The target is a bacterial YHS domain-containing protein.

Target sequence: MGPIVDADWALYHLSRVLWDPIDPRRLGSLEDSLQYRVNGEVYRFASAATLRRFMRTPELWAGVVRDPITTRRFVPSSRSPAAYWFGGPYFFESESTKAEFLTDPVRYQIIRRM

Starting minibinder sequence: SEELTKEEKKDLLESIKIFRDGLIEIIEQGNLKGVTESHLDLLKDSVDIFREQAKRVKNKKDKKKLEDAIDDAEDALKELIKEVKKAQ

Folding the sequences together gives this model.
């Protein structure tokens, strides 16, 4: 009994995490200083300028993320509750899921390997 | 046009390998029913962009290494396309 593989999500992220989300025709750098996490997902940037622009309002650029409590996909907005954990923001669908995450962030954090 | 730096070539090669390995993982573990033609078009565009970036490499050994990696990634993409068609 293996896990159900979410191929649609994997394809979405493969394209998104390799290419600069601000300037999608540019390949993101693999340098640690030119990456950023939102809900545990890794985003890479071709330049410090695009990284800084993304960091100002990550909810505008991140696209679809997962709430770490419900695992549901959603697109964050300026109204989404947020907390900072381990190198970046987590956006939540509700204050309730934010509160639950904060009881044990290590348990609920999303870790991606790419 | 501008020649890629040594660091840019290294990053490009590793990015091509990440792309290839991601395709292989999707093939091996994926439920492919939900894969759309738009998904496949974006992946084809990525291969095209990798080849365009490889044109910015003048060193013959480095260029061959990149082109071989791109060929491997394209082969993985062709296999994904085949598997998607079988799943429909």
């Amino acid at each position: 009994m293996g896990p159900i593989v979410d191929a649609d999500w994997a394809l979405y992220h493969l394209s998104r995490v390799l290419w600069d989300p601000i300037d999608p025709r540019r390949l993101g750098s693999l340098e640690d200083s030119l990456q950023y996490r939102v809900n545990g997902e890794v985003y890479r940037f071709a330049s410090a300028a695009t990284l800084r622009r993304f960091m100002r309002t990550p909810e505008l650029w991140a696209g679809v993320v997962r709430d770490p409590i419900t695992t549901r996909r959603f697109v964050p907005s300026s109204r989404s509750p947020a907390a900072y954990w381990f190198g970046g923001p987590y956006f939540f669908e509700s204050e309730s899921t934010k509160a639950e995450f904060l009881t044990d962030p290590v348990r609920y954090q999303i870790i991606r390997r790419m | 046009s501008e020649e890629l730096t040594k660091e840019e070539k290294k990053d490009l090669l590793e990015s091509i390998k990440i792309f290839r390995d991601g395709l292989i993982e999707i093939i091996e573990q994926g439920n492919l029913k939900g894969v759309t033609e738009s998904h496949l078009d974006l992946l084809k565009d990525s291969v095209d962009i990798f080849r365009e970036q490889a044109k910015r490499v003048k060193n013959k050994k480095d260029k061959k290494k990149l082109e071989d990696a791109i060929d491997d990634a394209e082969d993985a993409l062709k296999e994904l396309i085949k598997e998607v068609k079988k799943a429909q």

All structures and outcomes here are computed predictions, plausible but not checked by experiment.

## Trial 1: S46→V

Binder S46, on helix 2, lies against target W19 and hydrogen-bonds to it. With S46→V, predicted binding is reduced, so the start remains the working design. The variant cannot be placed reliably on the target. Valine has no hydroxyl and branches close to the backbone, which probably suits this polar contact poorly.

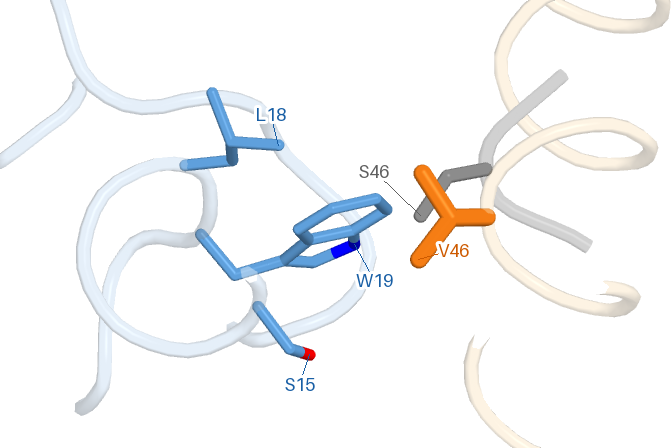
S46→V with target S15, L18 and W19, showing the old side chain in gray, the new one in orange and target residues in blue. Here and below, any dashes link polar atoms that lie close in one sampled model; the description keeps to bonds found in a majority of the models.

## Trial 2: E14→Q, F19→I, Q29→M, I49→T

On binder helix 1, E14 touches target L30, F19 covers target L14 and L18, and Q29 grazes target V5. On helix 2, I49 meets target W19. The combined mutations underperform in silico and are dropped. No dependable binding mode emerges. Shrinking F19 and I49 may remove useful hydrophobic surface, but no single mutation can be blamed.

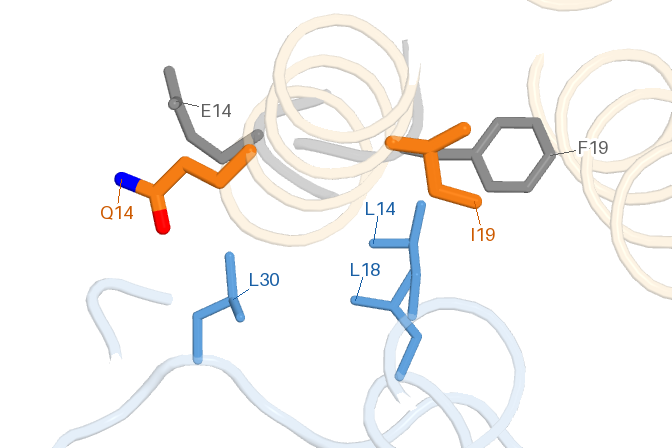
F19→I and E14→Q with target L14, L18 and L30.

## Trial 3: G22→V

Binder G22, on helix 1, only just reaches target L14. Predicted binding is essentially unchanged by G22→V, and glycine stays. The valine does rest against L14, and binder Q29 gains a hydrogen bond to the backbone of target I4. There seems to be room for a side chain here, but little reward for adding this one.

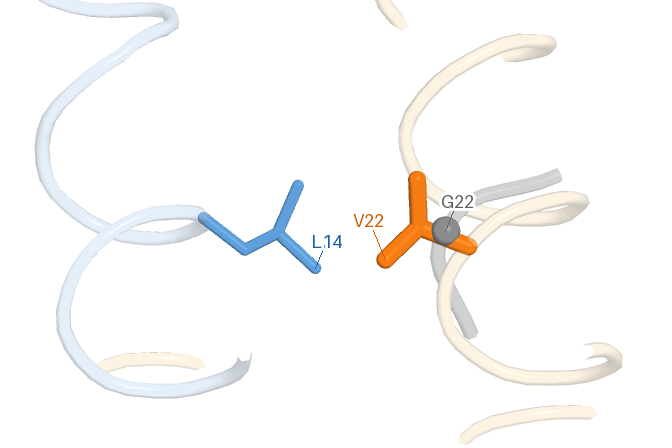
G22→V beside target L14.

## Trial 4: I49→R

Binder I49 makes a hydrophobic contact from helix 2 to target W19. With I49→R, predicted affinity increases greatly, and this becomes the working design.

Arginine keeps the W19 contact and adds a hydrogen bond to the backbone of target P24. Binder S46 also bonds to the backbone of target S15, and binder Q53 settles against W19. The likely advantage is reach: the side chain's carbon stem can lie on the tryptophan while its tip donates a hydrogen bond to a loop carbonyl, which isoleucine cannot do.

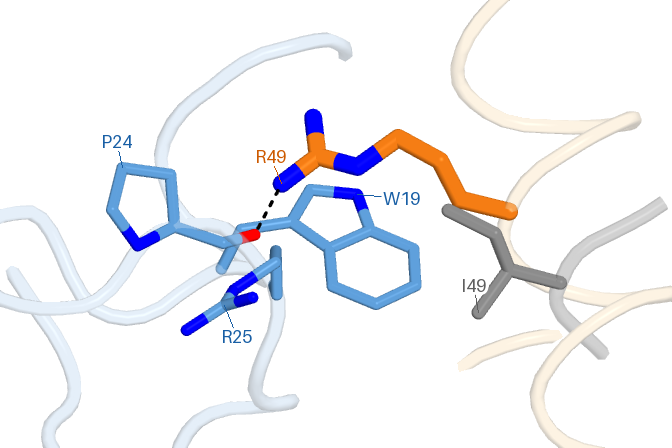
I49→R with target W19, P24 and R25.

## Trial 5: S15→V

Binder S15, on helix 1, sits against target L18 and L27. The modelled interface deteriorates sharply with S15→V, so serine is retained. The resulting complex is too uncertain to inspect. Leucine neighbours might seem to invite a hydrophobic residue, but the space may be too tight for a branched one.

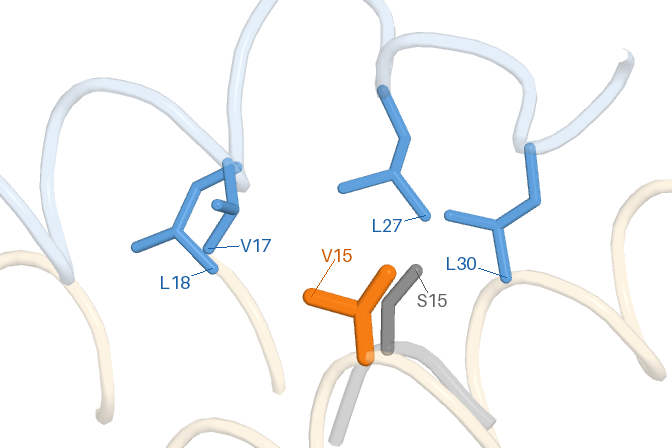
S15→V with target V17, L18, L27 and L30.

## Trial 6: L23→F

Further along helix 1, binder L23 contacts target L14. L23→F underperforms badly in silico and is discarded. Phenylalanine still touches L14, while binder S46 loses its bond to the backbone of target S15. The bulkier ring may shift how the helices sit, though the contacts alone do not explain so large a penalty.

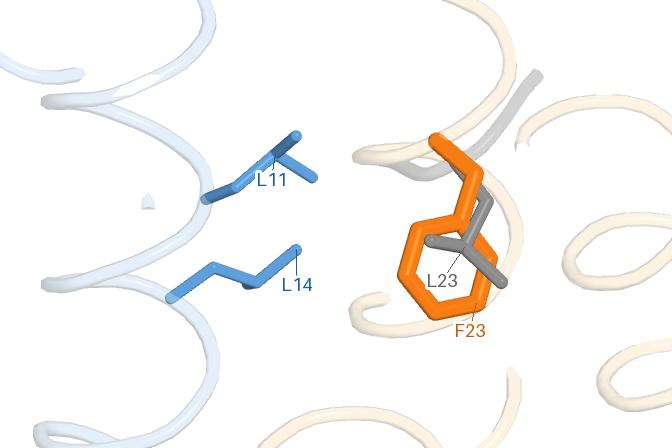
L23→F with target L11 and L14.

## Trial 7: L42→H

Binder L42, on helix 2, lightly brushes target Y12 and S15. Predicted affinity decreases steeply with L42→H, and leucine stays. There is no trustworthy placement from which to read new contacts. A polar ring may be costly to bury here, or may weaken the binder's own helical packing.

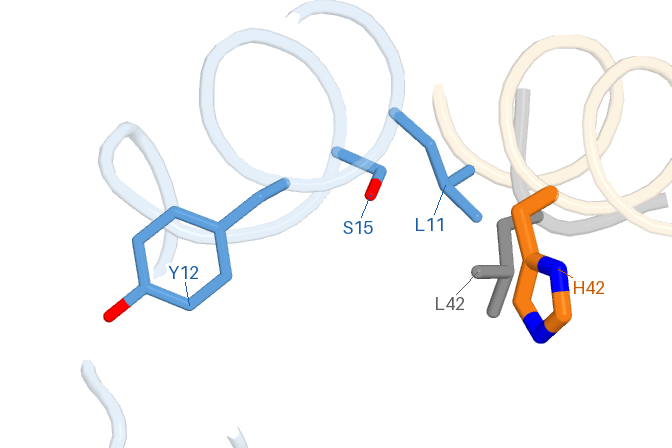
L42→H with target L11, Y12 and S15.

## Trial 8: S15→Q, G30→L, S46→R, E74→K

Binder S15 touches target L18 and L27, loop residue G30 skims target P3 and A7, and binder S46 bonds to the backbone of target S15. E74, on binder helix 3, has no consistent partner on the target. Predicted binding is greatly reduced, and the set is rejected. The binding mode becomes uncertain. Crowding at the two serine positions is a reasonable suspicion, but this trial cannot separate the effects.

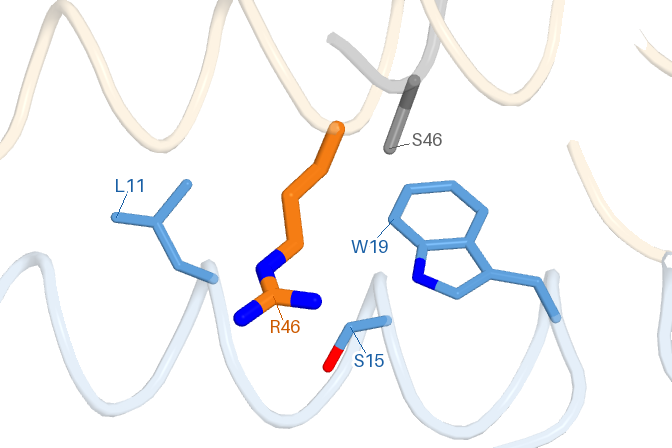
S46→R with target L11, S15 and W19.

## Trial 9: E7→K

Binder E7, early in helix 1, makes no lasting target contact, although in the starting design it lies near the similarly charged target E31. The modelled interface improves with E7→K, which joins the working design. Lysine lies against E31, forms a salt bridge with it and hydrogen-bonds to target S29. Turning a possible repulsion into an attraction probably accounts for the gain.

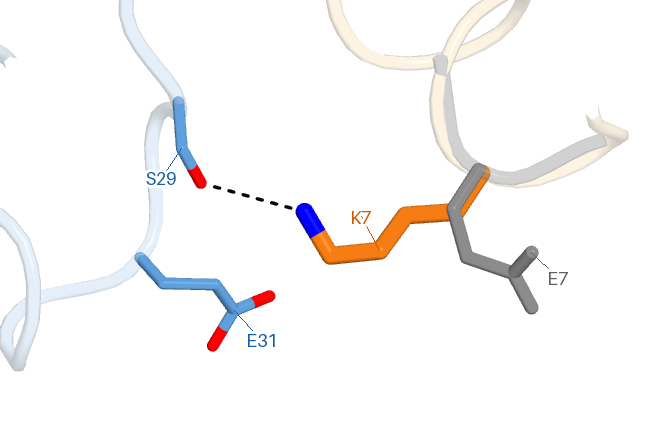
E7→K with target S29 and E31.

## Trial 10: E25→L

Binder E25, on helix 1, makes glancing contact with target M1 and I4. After E25→L, predicted affinity decreases substantially, so glutamate is kept.

Leucine finds no stable target contact. Binder K7 loses its bond to target S29, and binder V35 and L43 lose contact with target D8 and S15, respectively. Glutamate may suit a partly exposed site near the target's amino terminus, but the cause of these distant changes is unclear.

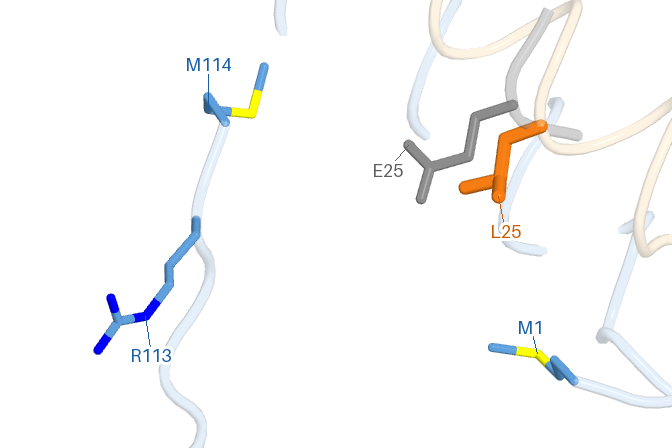
E25→L with target M1, R113 and M114.

## Trial 11: R49→K

Binder R49 lies along target W19 and bonds to the backbone of target P24. R49→K leaves predicted binding about the same, and the working design keeps arginine. Lysine reproduces both interactions, although binder K7 loses its bond to target S29. Position 49 apparently needs a long stem ending in a hydrogen-bond donor, which either residue supplies.

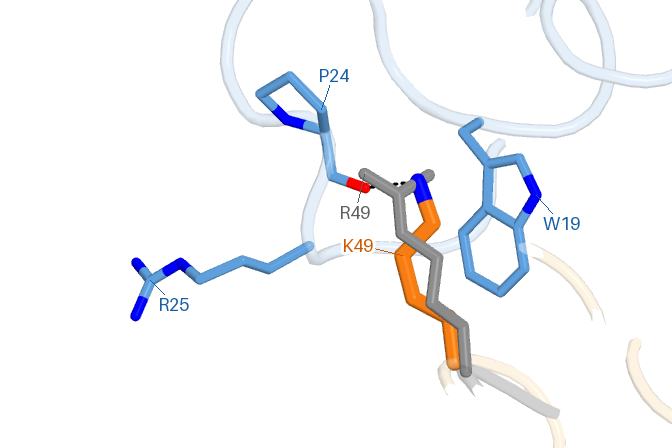
R49→K with target W19, P24 and R25.

## Trial 12: H39→R

Binder H39, near the start of helix 2, rests against target D8. H39→R outperforms the working design in silico and is carried forward.

Arginine forms a salt bridge with D8, bonds to its backbone and also touches target L11 and Y12. Elsewhere, binder I18 reaches target M114, binder Q29 pairs backbone to backbone with target I4, and the backbone of binder T36 bonds to D8. These gains seem to outweigh the nearby positive charge of target R73, the lost contact between binder V35 and D8, and the loss of binder S46's bonds to target S15 and W19.

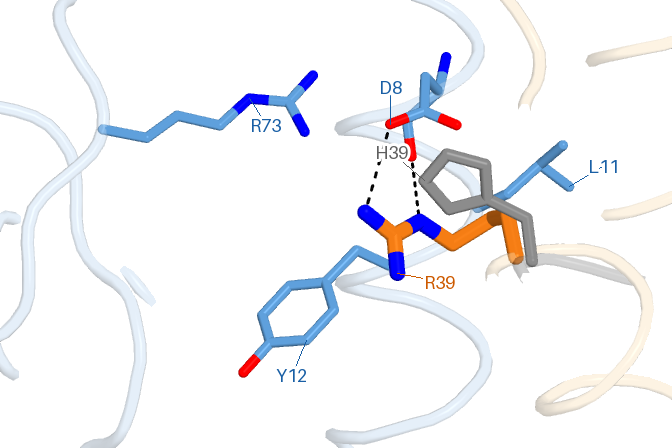
H39→R with target D8, L11, Y12 and R73.

## Trial 13: I26→V

Binder I26, on helix 1, nestles among target I4, A10 and L11. Predicted affinity holds roughly steady with I26→V, which is not adopted here. Valine keeps I4 and L11 but gives up A10. Binder T36 and F50 pick up target D8 and L18, respectively, while binder S15 loses L18. Isoleucine's extra carbon appears dispensable.

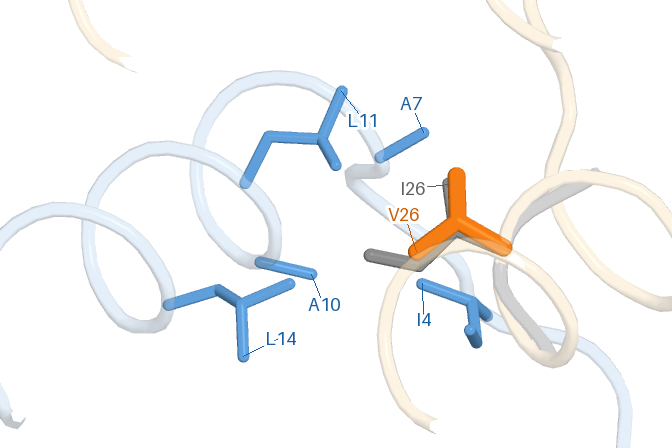
I26→V with target I4, A7, A10, L11 and L14.

## Trial 14: L32→I

Binder L32, in the loop after helix 1, is at the edge of contact with target A7. L32→I performs comparably in silico, so leucine remains. Isoleucine is just as peripheral, which probably explains the indifference. Among small rearrangements elsewhere, binder Q29 exchanges its backbone pairing with target I4 for another hydrogen bond to that backbone.

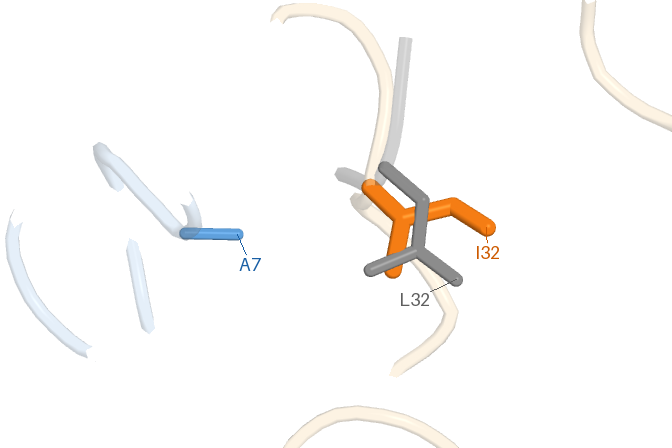
L32→I beside target A7.

## Trial 15: L23→I

This mutation reshapes binder L23, which leans on target L14, without changing its size. The modelled interface is about as good as before, and leucine stays. Isoleucine only grazes L14, with minor contacts gained and lost elsewhere. Taken with L23→F, this suggests that the position tolerates looser contact more readily than added bulk.

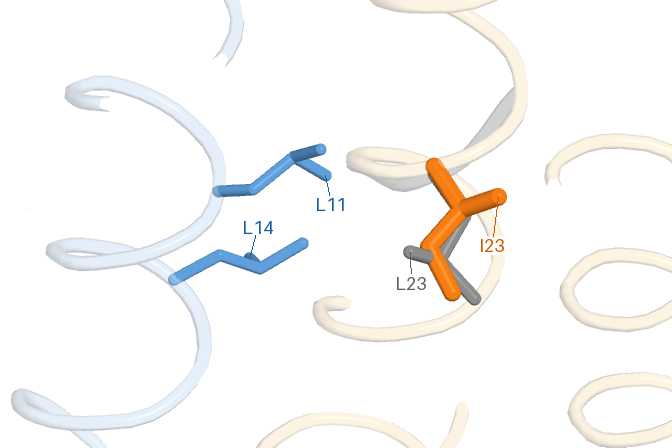
L23→I with target L11 and L14.

## Trial 16: Q29→D

At the end of helix 1, binder Q29 touches target I4, and their backbones share a hydrogen bond. Predicted binding is effectively unchanged by Q29→D, so glutamine is retained. Aspartate keeps the contact without the backbone bond, suggesting that this bond contributes little.

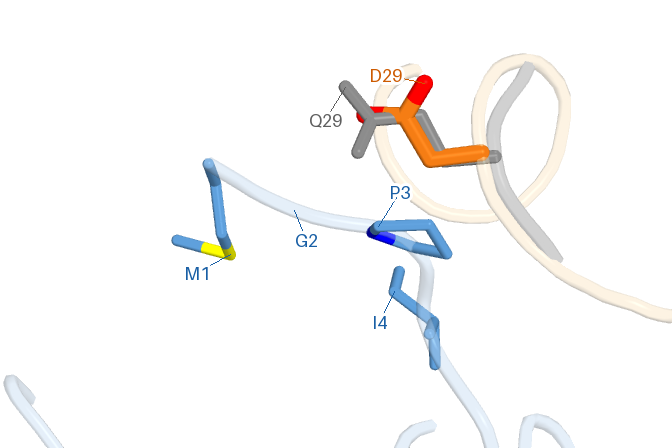
Q29→D with target M1, G2, P3 and I4.

## Trial 17: F50→Y

Binder F50, on helix 2, sets its ring against target W19. F50→Y makes no appreciable difference to predicted affinity and is left out. Tyrosine holds the same contact, so the ring is probably what matters. Binder I18 takes over from binder F19 in touching target L18, and binder L43 loses target S15.

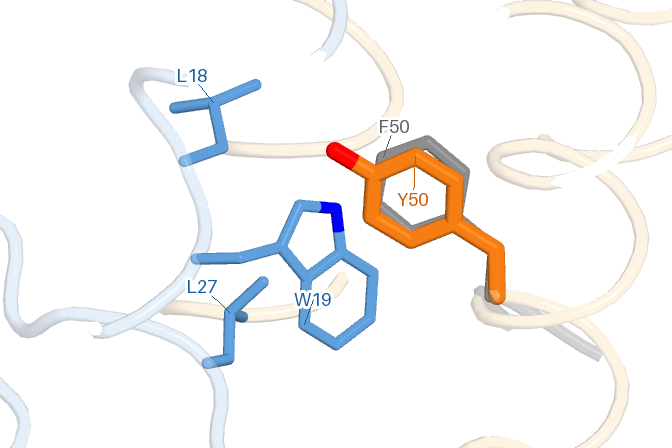
F50→Y with target L18, W19 and L27.

## Trial 18: I26→V, T36→S, R39→H, R49→K

Binder I26 touches target I4, A10 and L11, and binder loop residue T36 bonds to target D8 through both backbone and side chain. Binder R39 forms a salt bridge with D8 and contacts target L11 and Y12, while binder R49 spans target W19 and P24. With all four mutations, predicted binding is improved, and the variant becomes the working design.

V26 keeps I4 and L11, while S36 and K49 preserve their predecessors' interactions. The restored H39 hydrogen-bonds to the side chain and backbone of D8 and touches Y12, giving up the salt bridge but avoiding the like charge near target R73. Binder S46 regains its bonds to target S15 and W19.

Those recovered bonds and the relief of repulsion may explain the gain. However, I26→V and R49→K are neutral alone, T36→S is never isolated, and arginine beats histidine in trial 12, so the credit belongs to the combination.

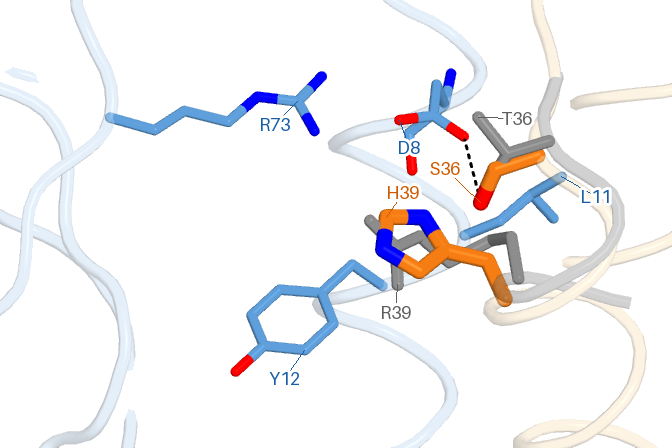
R39→H and T36→S with target D8, L11, Y12 and R73.

## What this target wants from a binder

The design from trial 18 is the best overall and far outperforms the start in silico. Its net mutations are E7→K, I26→V, T36→S and I49→K.

Final sequence: SEELTKKEKKDLLESIKIFRDGLIEVIEQGNLKGVSESHLDLLKDSVDKFREQAKRVKNKKDKKKLEDAIDDAEDALKELIKEVKKAQ

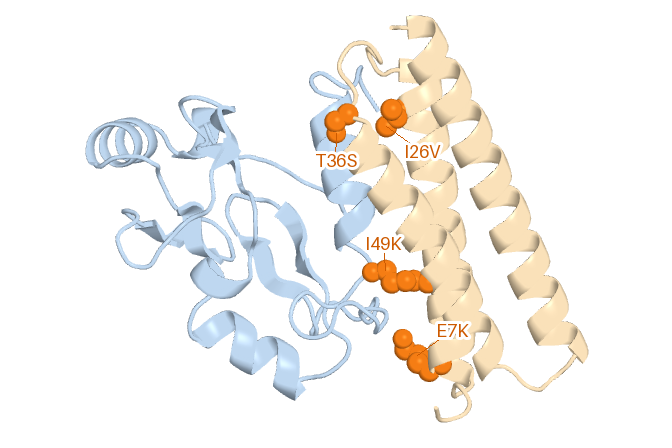
The whole final complex, with the target in pale blue, the binder in pale orange and side chains that differ from the start as orange spheres.

The predictions favor a hydrophobic centre with polar anchors around it. In the confidently modelled final complex, binder I18, F19, L23, V26, V35, L43 and L80 cover target I4, L11, L14, L18 and L30. Modest aliphatic side chains suit binder positions 23 and 26, and either phenylalanine or tyrosine serves at 50, against target W19.

The clearest predicted gain comes from a long, basic residue at binder position 49, lying across target W19 to reach the backbone of target P24. Lysine at binder position 7 complements target E31. Target D8 is well served by hydrogen-bond donors at binder positions 36 and 39, where the choice between histidine and arginine at 39 seems to depend on the rest of the sequence.

The predictions also favor keeping the small serines at binder positions 15 and 46. They argue against valine at either site, phenylalanine at 23, leucine in place of E25 and histidine in place of L42. The last two suggest that even a residue making only light contact with the target can be costly to replace.